# Varying a minibinder against a CopG family protein

The target is a ribbon-helix-helix protein of the CopG family from Actinomadura.

Target sequence: MNVELPRTLQDDLTAIAADEGLPLEEALTRAVTDWVRRRREHRARVHTLIQEIMDEDATLLARLGDA

Starting binder sequence: SNLSQAQKDSPIEEFAAQAMKRKDKLYSTLDLPEPSDKPLDVLEVPLDLVIDEMSSEPKYKGTSTHEGLKVLRKEVRKQKAQ

Predicted complex (target, then binder):
């Protein structure tokens, strides 16, 4: 994968990695892994909410459709 | 069948009241910014997000819930324009 980051983001990541004693590649891997995990968790919460709506509000929604 | 006629005839107010009651949980669950203090706005913001998520998945296509939520969104927008 060949990805170019904005200069200011690259500089910030480099500085933070140096502060923590991490290789830049490891800091990037951790950041991307965290982002992917957070996105997956968010989508799971949204789909759980959708299922709750389908289970709990179906009668009320049907009243709208009957108008 | 013991519901009052007003409750039967005003599902928008019932949805808005439910959204207000569970607003903190709803907005934190959906990672939404700080909610308005207006009940129709509190309802509409998560409603848009849920409809969009359901539209992206084939298993929700044509379900009564997906269509009902779209009707609800249309009615909320209509009431806000009044």

All structures and changes in binding described here come from computation, not from measurement.

## Variant 1

Q: What do F15M and T29N in the binder's first helix, with E53Y in its second, do to the starting design?

A: The variant is predicted to bind worse. Neither binder can be placed reliably on the target, so contacts offer no explanation. The start remains the working design.

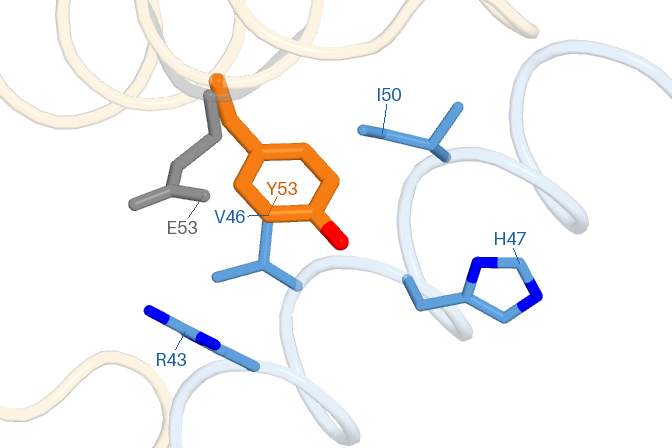
E53Y near target Arg43, Val46, His47 and Ile50, with the old binder overlaid on the new pose (old side chain gray, new orange, target blue). Only one of the repeated predictions is pictured each time, with dashes for its possible hydrogen bonds; the discussion ignores those that don't recur across predictions.

## Variant 2

Q: What if E14V, E53I and the loop substitution T63L make three polar positions hydrophobic?

A: Predicted binding is worse. The extra nonpolar surface leaves the binder's placement uncertain.

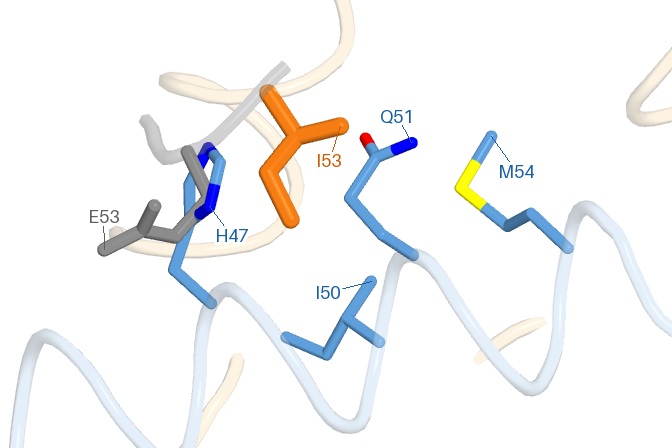
E53I in an overlay on the new pose, beside target His47, Ile50, Gln51 and Met54.

## Variant 3

Q: How does the binder fare with L30V in helix 1 and G68L in helix 3?

A: It is predicted to bind worse. One side chain shrinks and another appears where there was none, with no dependable pose to interpret either.

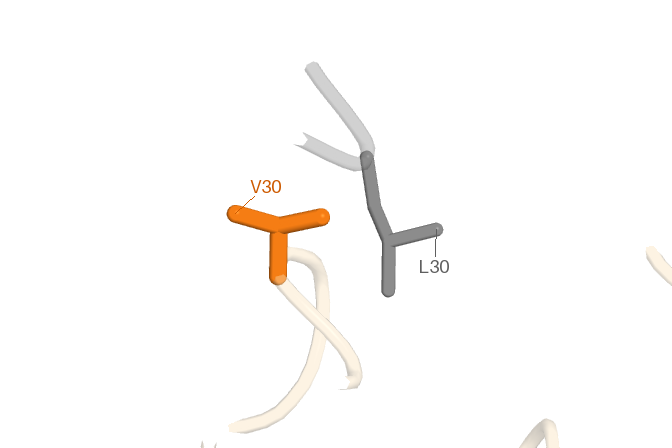
L30V in an overlay, with no target residue close enough to draw.

## Variant 4

Q: What comes of trading two aromatic rings for polar groups through F15K and Y60N?

A: Binding is expected to be worse. Losing rings could cost packing surface, but the modelled complex is too uncertain to tell.

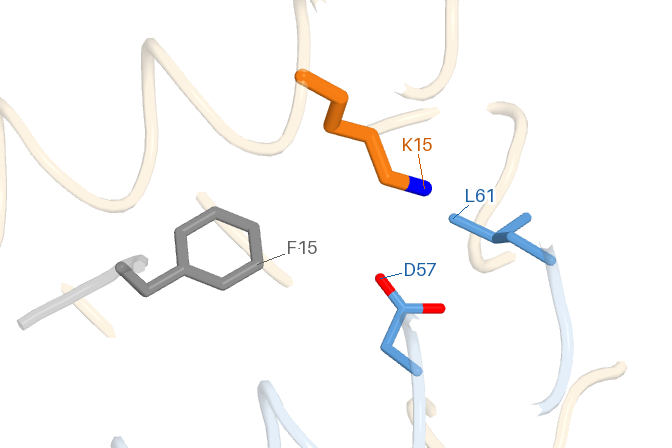
F15K in an overlay near target Asp57 and Leu61.

## Variant 5

Q: And if R22Y and M54F add rings, alongside T29Q?

A: This variant is also predicted to bind worse. It has no settled position from which to read a cause.

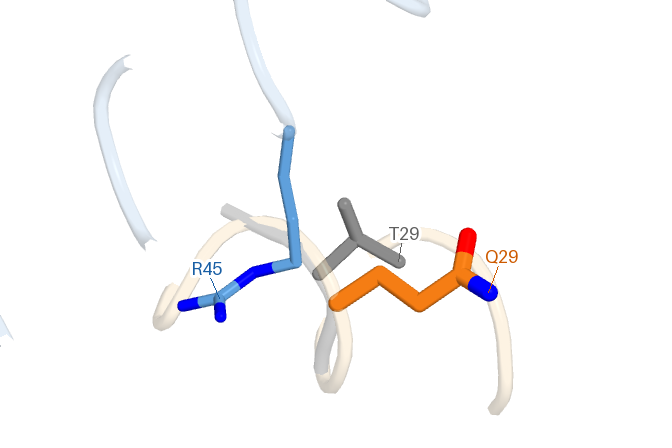
T29Q in an overlay beside target Arg45.

## Variant 6

Q: What follows from the neighboring substitutions V71M and L72G in helix 3?

A: The prediction is for worse binding. Glycine may loosen the helix, although no reliable contacts support that inference.

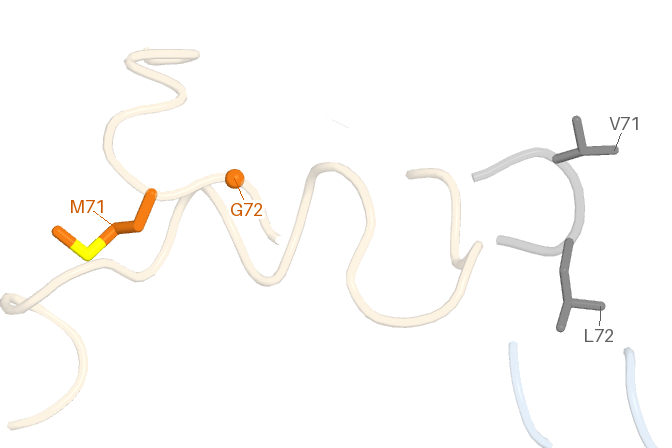
V71M and L72G in an overlay, with no target residue in drawing range.

## Variant 7

Q: How do P11F and T29S, toward opposite ends of helix 1, affect binding?

A: The pair is predicted to bind worse. With the binder's placement still unresolved, the new ring has no clear partner.

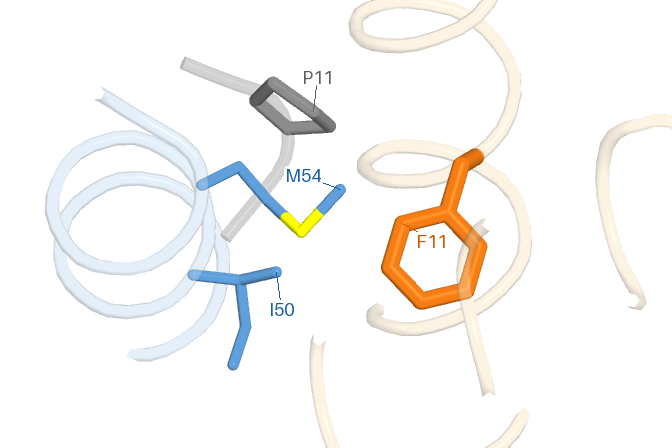
P11F in an overlay near target Ile50 and Met54.

## Variant 8

Q: What happens with P46T and V50L in helix 2, plus L72V in helix 3?

A: This variant is predicted to bind far better and becomes the working design. A credible pose now emerges, with binder Thr46 and Leu50 against target Ile53, and binder Val72 against target Leu64. Replacing proline may steady helix 2, and leucine reaches farther than valine toward a nonpolar partner, but the three contributions cannot be separated.

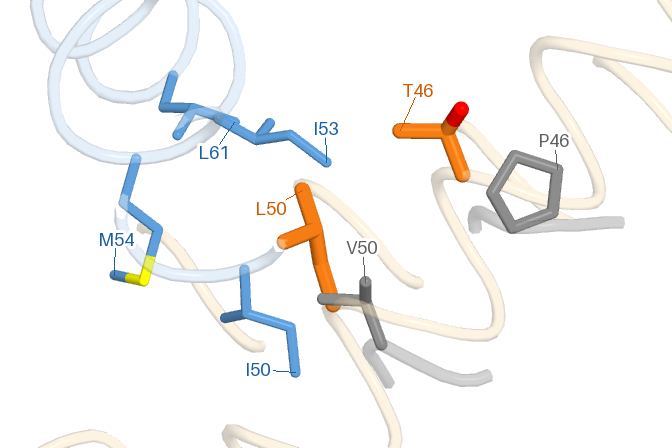
V50L and P46T in an overlay, facing target Ile50, Ile53, Met54 and Leu61.

## Variant 9

Q: How does the new working design respond to L26S, L30S and L50F?

A: It is predicted to bind far worse, and its pose becomes unreliable. Beforehand, binder Leu26 grazes target Leu49, while binder Leu30 and Leu50 meet target Val46 and Ile53, respectively. The serines may remove support from helix 1, or the rigid ring may fit poorly in leucine's place.

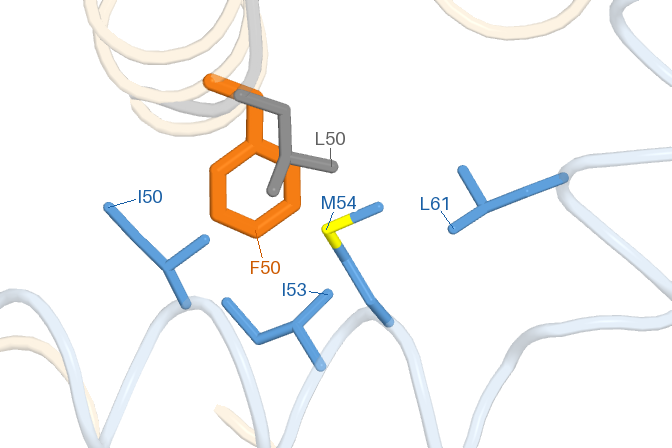
L50F laid onto the earlier pose, among target Ile50, Ile53, Met54 and Leu61.

## Variant 10

Q: What is the effect of larger side chains from L30F and S64R?

A: Predicted binding is far worse. In the working design, Leu30 rests on target Val46 and Ser64 skims target Gly65 and Asp66, whereas the variant has no trustworthy placement. Crowding at either end of the interface is a possible cause.

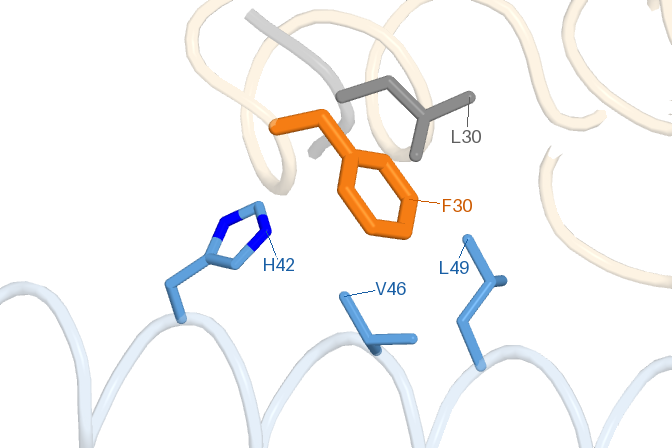
L30F beside target His42, Val46 and Leu49.

## Variant 11

Q: What if helix 1 loses one proline and gains another, through P11F and L30P?

A: The variant is predicted to bind about as well and is not kept. Binder Pro11 touches target Arg63 and Leu64, while its phenylalanine replacement covers target Leu60, Leu61 and Leu64. Binder position 30 moves from target Val46 to Glu41 and His42, making a backbone hydrogen bond to the latter. Gains at one end may offset losses at the other.

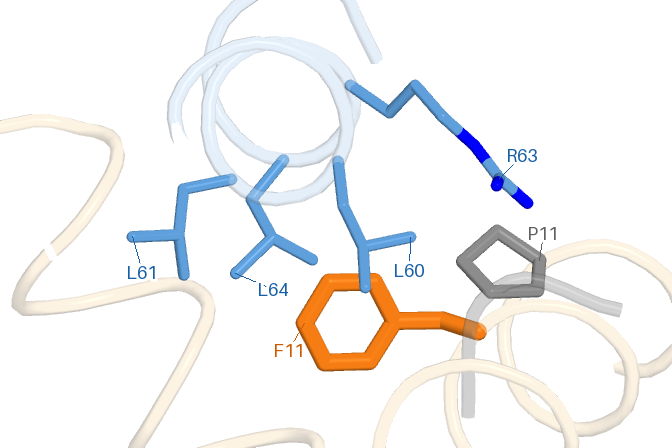
P11F in an overlay with target Leu60, Leu61, Arg63 and Leu64.

## Variant 12

Q: Where do I12R and L26A, both in helix 1, leave the binder?

A: It is predicted to bind far worse, without a dependable pose. Binder Ile12 and Leu26 only brush target Leu64 and Leu49, so direct contacts hardly explain the drop. One or both may support the binder's own fold.

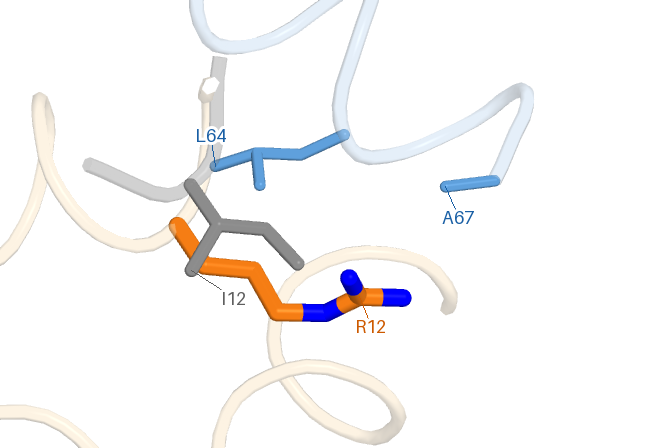
I12R near target Leu64 and Ala67.

## Variant 13

Q: What do the polar swaps T29Q and S64T bring?

A: They bring worse predicted binding. Binder Thr29 nestles among target Arg45, Val46 and Leu49, and glutamine exchanges that packing for a backbone hydrogen bond to Arg45. Binder position 64 keeps its glancing contacts, so the lost packing seems the likelier cause.

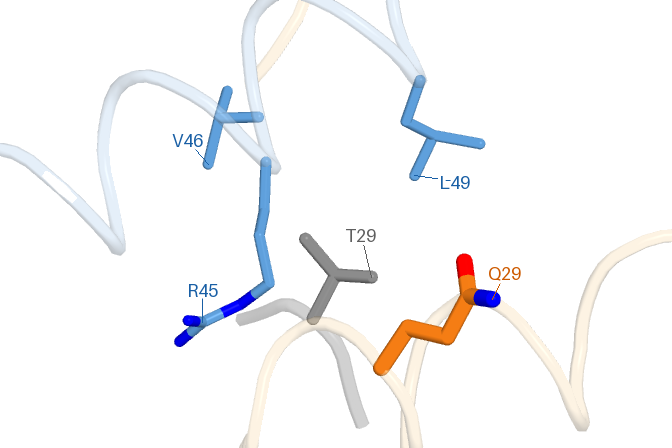
T29Q beside target Arg45, Val46 and Leu49.

## Variant 14

Q: How do the chemically similar replacements I12L, F15Y and L69I fare?

A: Together they are predicted to bind worse. Binder Phe15 lies against target Ile53, Asp57, Leu61 and Leu64, but tyrosine meets target Leu60 and Leu64. Binder positions 11, 12 and 69 all lose touch with target Leu64, suggesting that this patch is sensitive to shape.

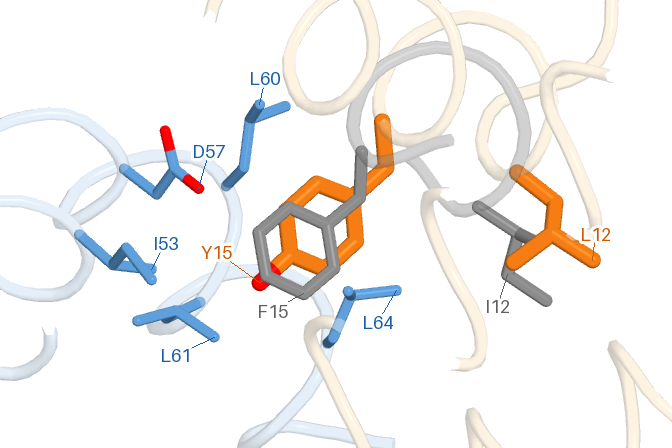
F15Y and I12L with target Ile53, Asp57, Leu60, Leu61 and Leu64.

## Variant 15

Q: What results from combining S10M, F15S and S64A?

A: Binding is expected to be far worse, and the pose is no longer reliable. Binder Ser10 and Ser64 have only marginal contacts to lose. The more plausible loss is binder Phe15, since a small polar serine cannot cover the target's leucines.

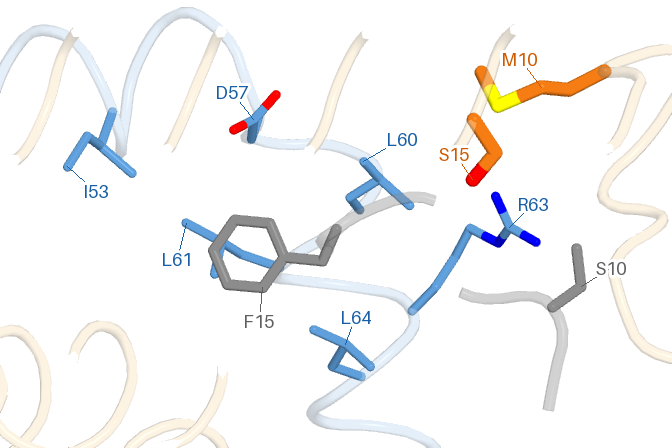
F15S and S10M laid onto the earlier pose, near target Leu60, Leu61, Arg63 and Leu64.

## Variant 16

Q: What about F15L, with positive charges from T29K and Y60R?

A: This variant is predicted to bind far worse. Binder Leu15 reaches only target Leu60, giving up the ring's broad contact, and binder Lys29 holds target Arg45 but loses Val46 and Leu49. Binder Arg60 still meets target Met54, as tyrosine does. Thinner packing along helix 1 may be responsible.

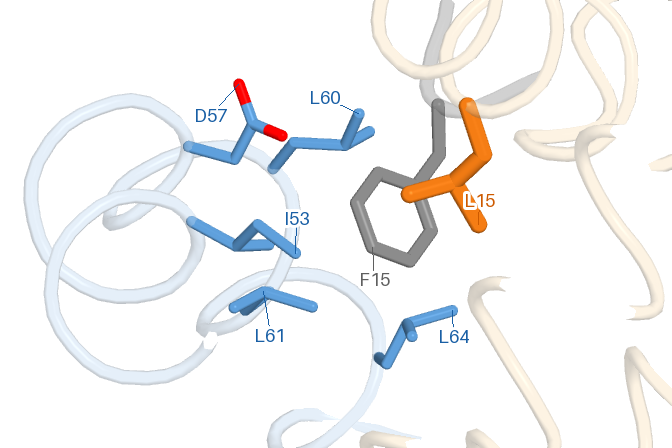
F15L facing target Ile53, Asp57, Leu60, Leu61 and Leu64.

## Variant 17

Q: How does rearranging charge with R22Q and E53R play out?

A: The prediction is for worse binding. Binder Arg22 forms salt bridges with target Glu56 and Asp57, which neutral glutamine cannot replace. Binder Arg53 keeps glutamate's contact with target Ile50 and adds a hydrogen bond to target His47, apparently too little to compensate.

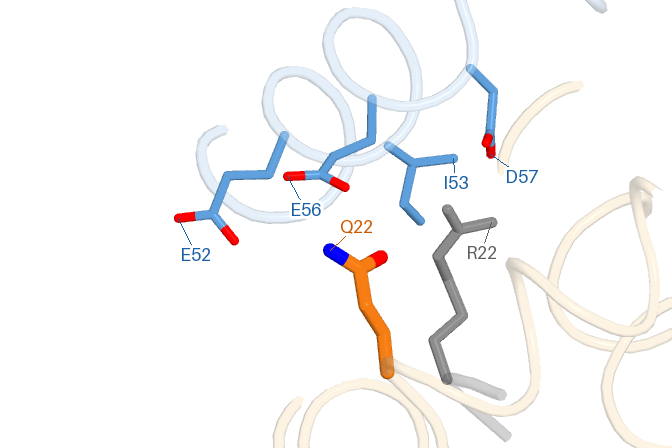
R22Q near target Glu52, Ile53, Glu56 and Asp57.

## Variant 18

Q: What happens when P11F is paired with E53Y?

A: The variant is predicted to bind better, and both substitutions enter the working design. Binder Phe11 retains proline's contacts with target Arg63 and Leu64 and adds Leu60 and Ala67. Binder Tyr53 stays on target Ile50, extends to Met54 and hydrogen bonds to Gln51. Both rings plausibly bury more nonpolar surface. Each also appears in an unsuccessful early variant, so the surrounding sequence seems to matter.

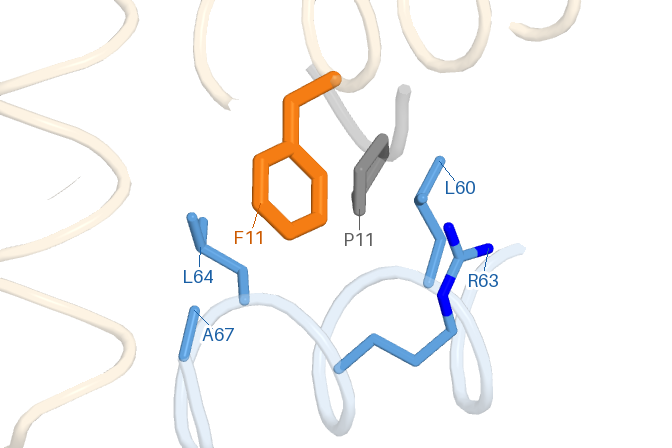
P11F beside target Leu60, Arg63, Leu64 and Ala67.

## Variant 19

Q: What do L3Q, the reversal Y53E and S64A do to this working design?

A: They make predicted binding worse. Binder Glu53 keeps target Ile50 but loses Met54 and Gln51, and binder Ala64 lacks the hydroxyl for a hydrogen bond to the backbone of target Gly65. Either loss could matter, while binder loop position 3 scarcely reaches the target in either form.

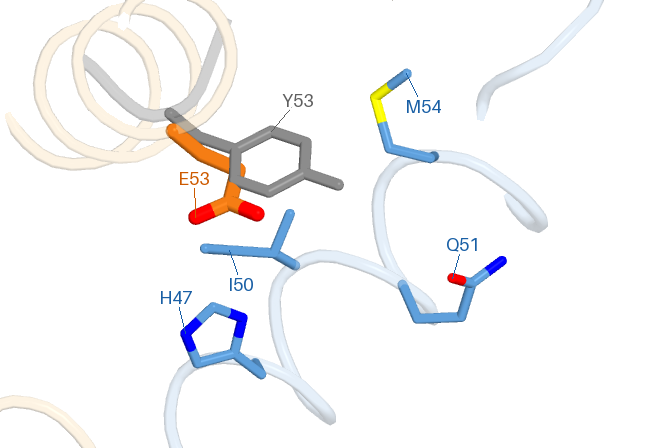
Y53E near target His47, Ile50, Gln51 and Met54.

## What this target wants from a binder

The best design is variant 18, which carries P11F, P46T, V50L, E53Y and L72V and is predicted to bind far better than the start.

Its sequence: SNLSQAQKDSFIEEFAAQAMKRKDKLYSTLDLPEPSDKPLDVLEVTLDLLIDYMSSEPKYKGTSTHEGLKVVRKEVRKQKAQ

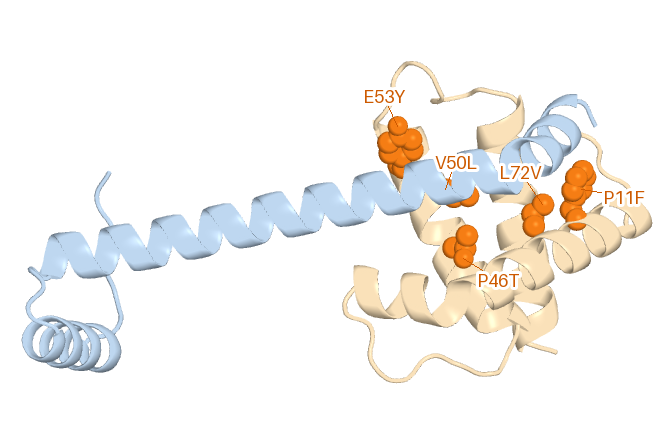
The final complex, with the target pale blue, the binder pale orange and side chains that differ from the start as orange spheres.

The predictions favor covering the target's hydrophobic helical surface. Binder Phe11 and Phe15, supported by Leu69 and Val72, enclose target Leu60, Leu61 and Leu64. Binder Thr46 and Leu50 suit target Ile53, binder Tyr53 spans target Ile50 and Met54, and the binder's compact Thr29 fits beside target Val46 and Leu49.

Complementary polar groups border this modelled surface. Binder Arg22 pairs with target Glu56 and Asp57, binder Lys25 with target Glu52, and binder Glu14 with target Arg63, while binder Ser64 bonds to the target's backbone.

The predictions disfavor replacing binder Phe15, neutralizing Arg22, lengthening Thr29, or stripping hydrophobic bulk from positions 12 and 26. Because every variant combines substitutions, these preferences for individual positions remain inferences.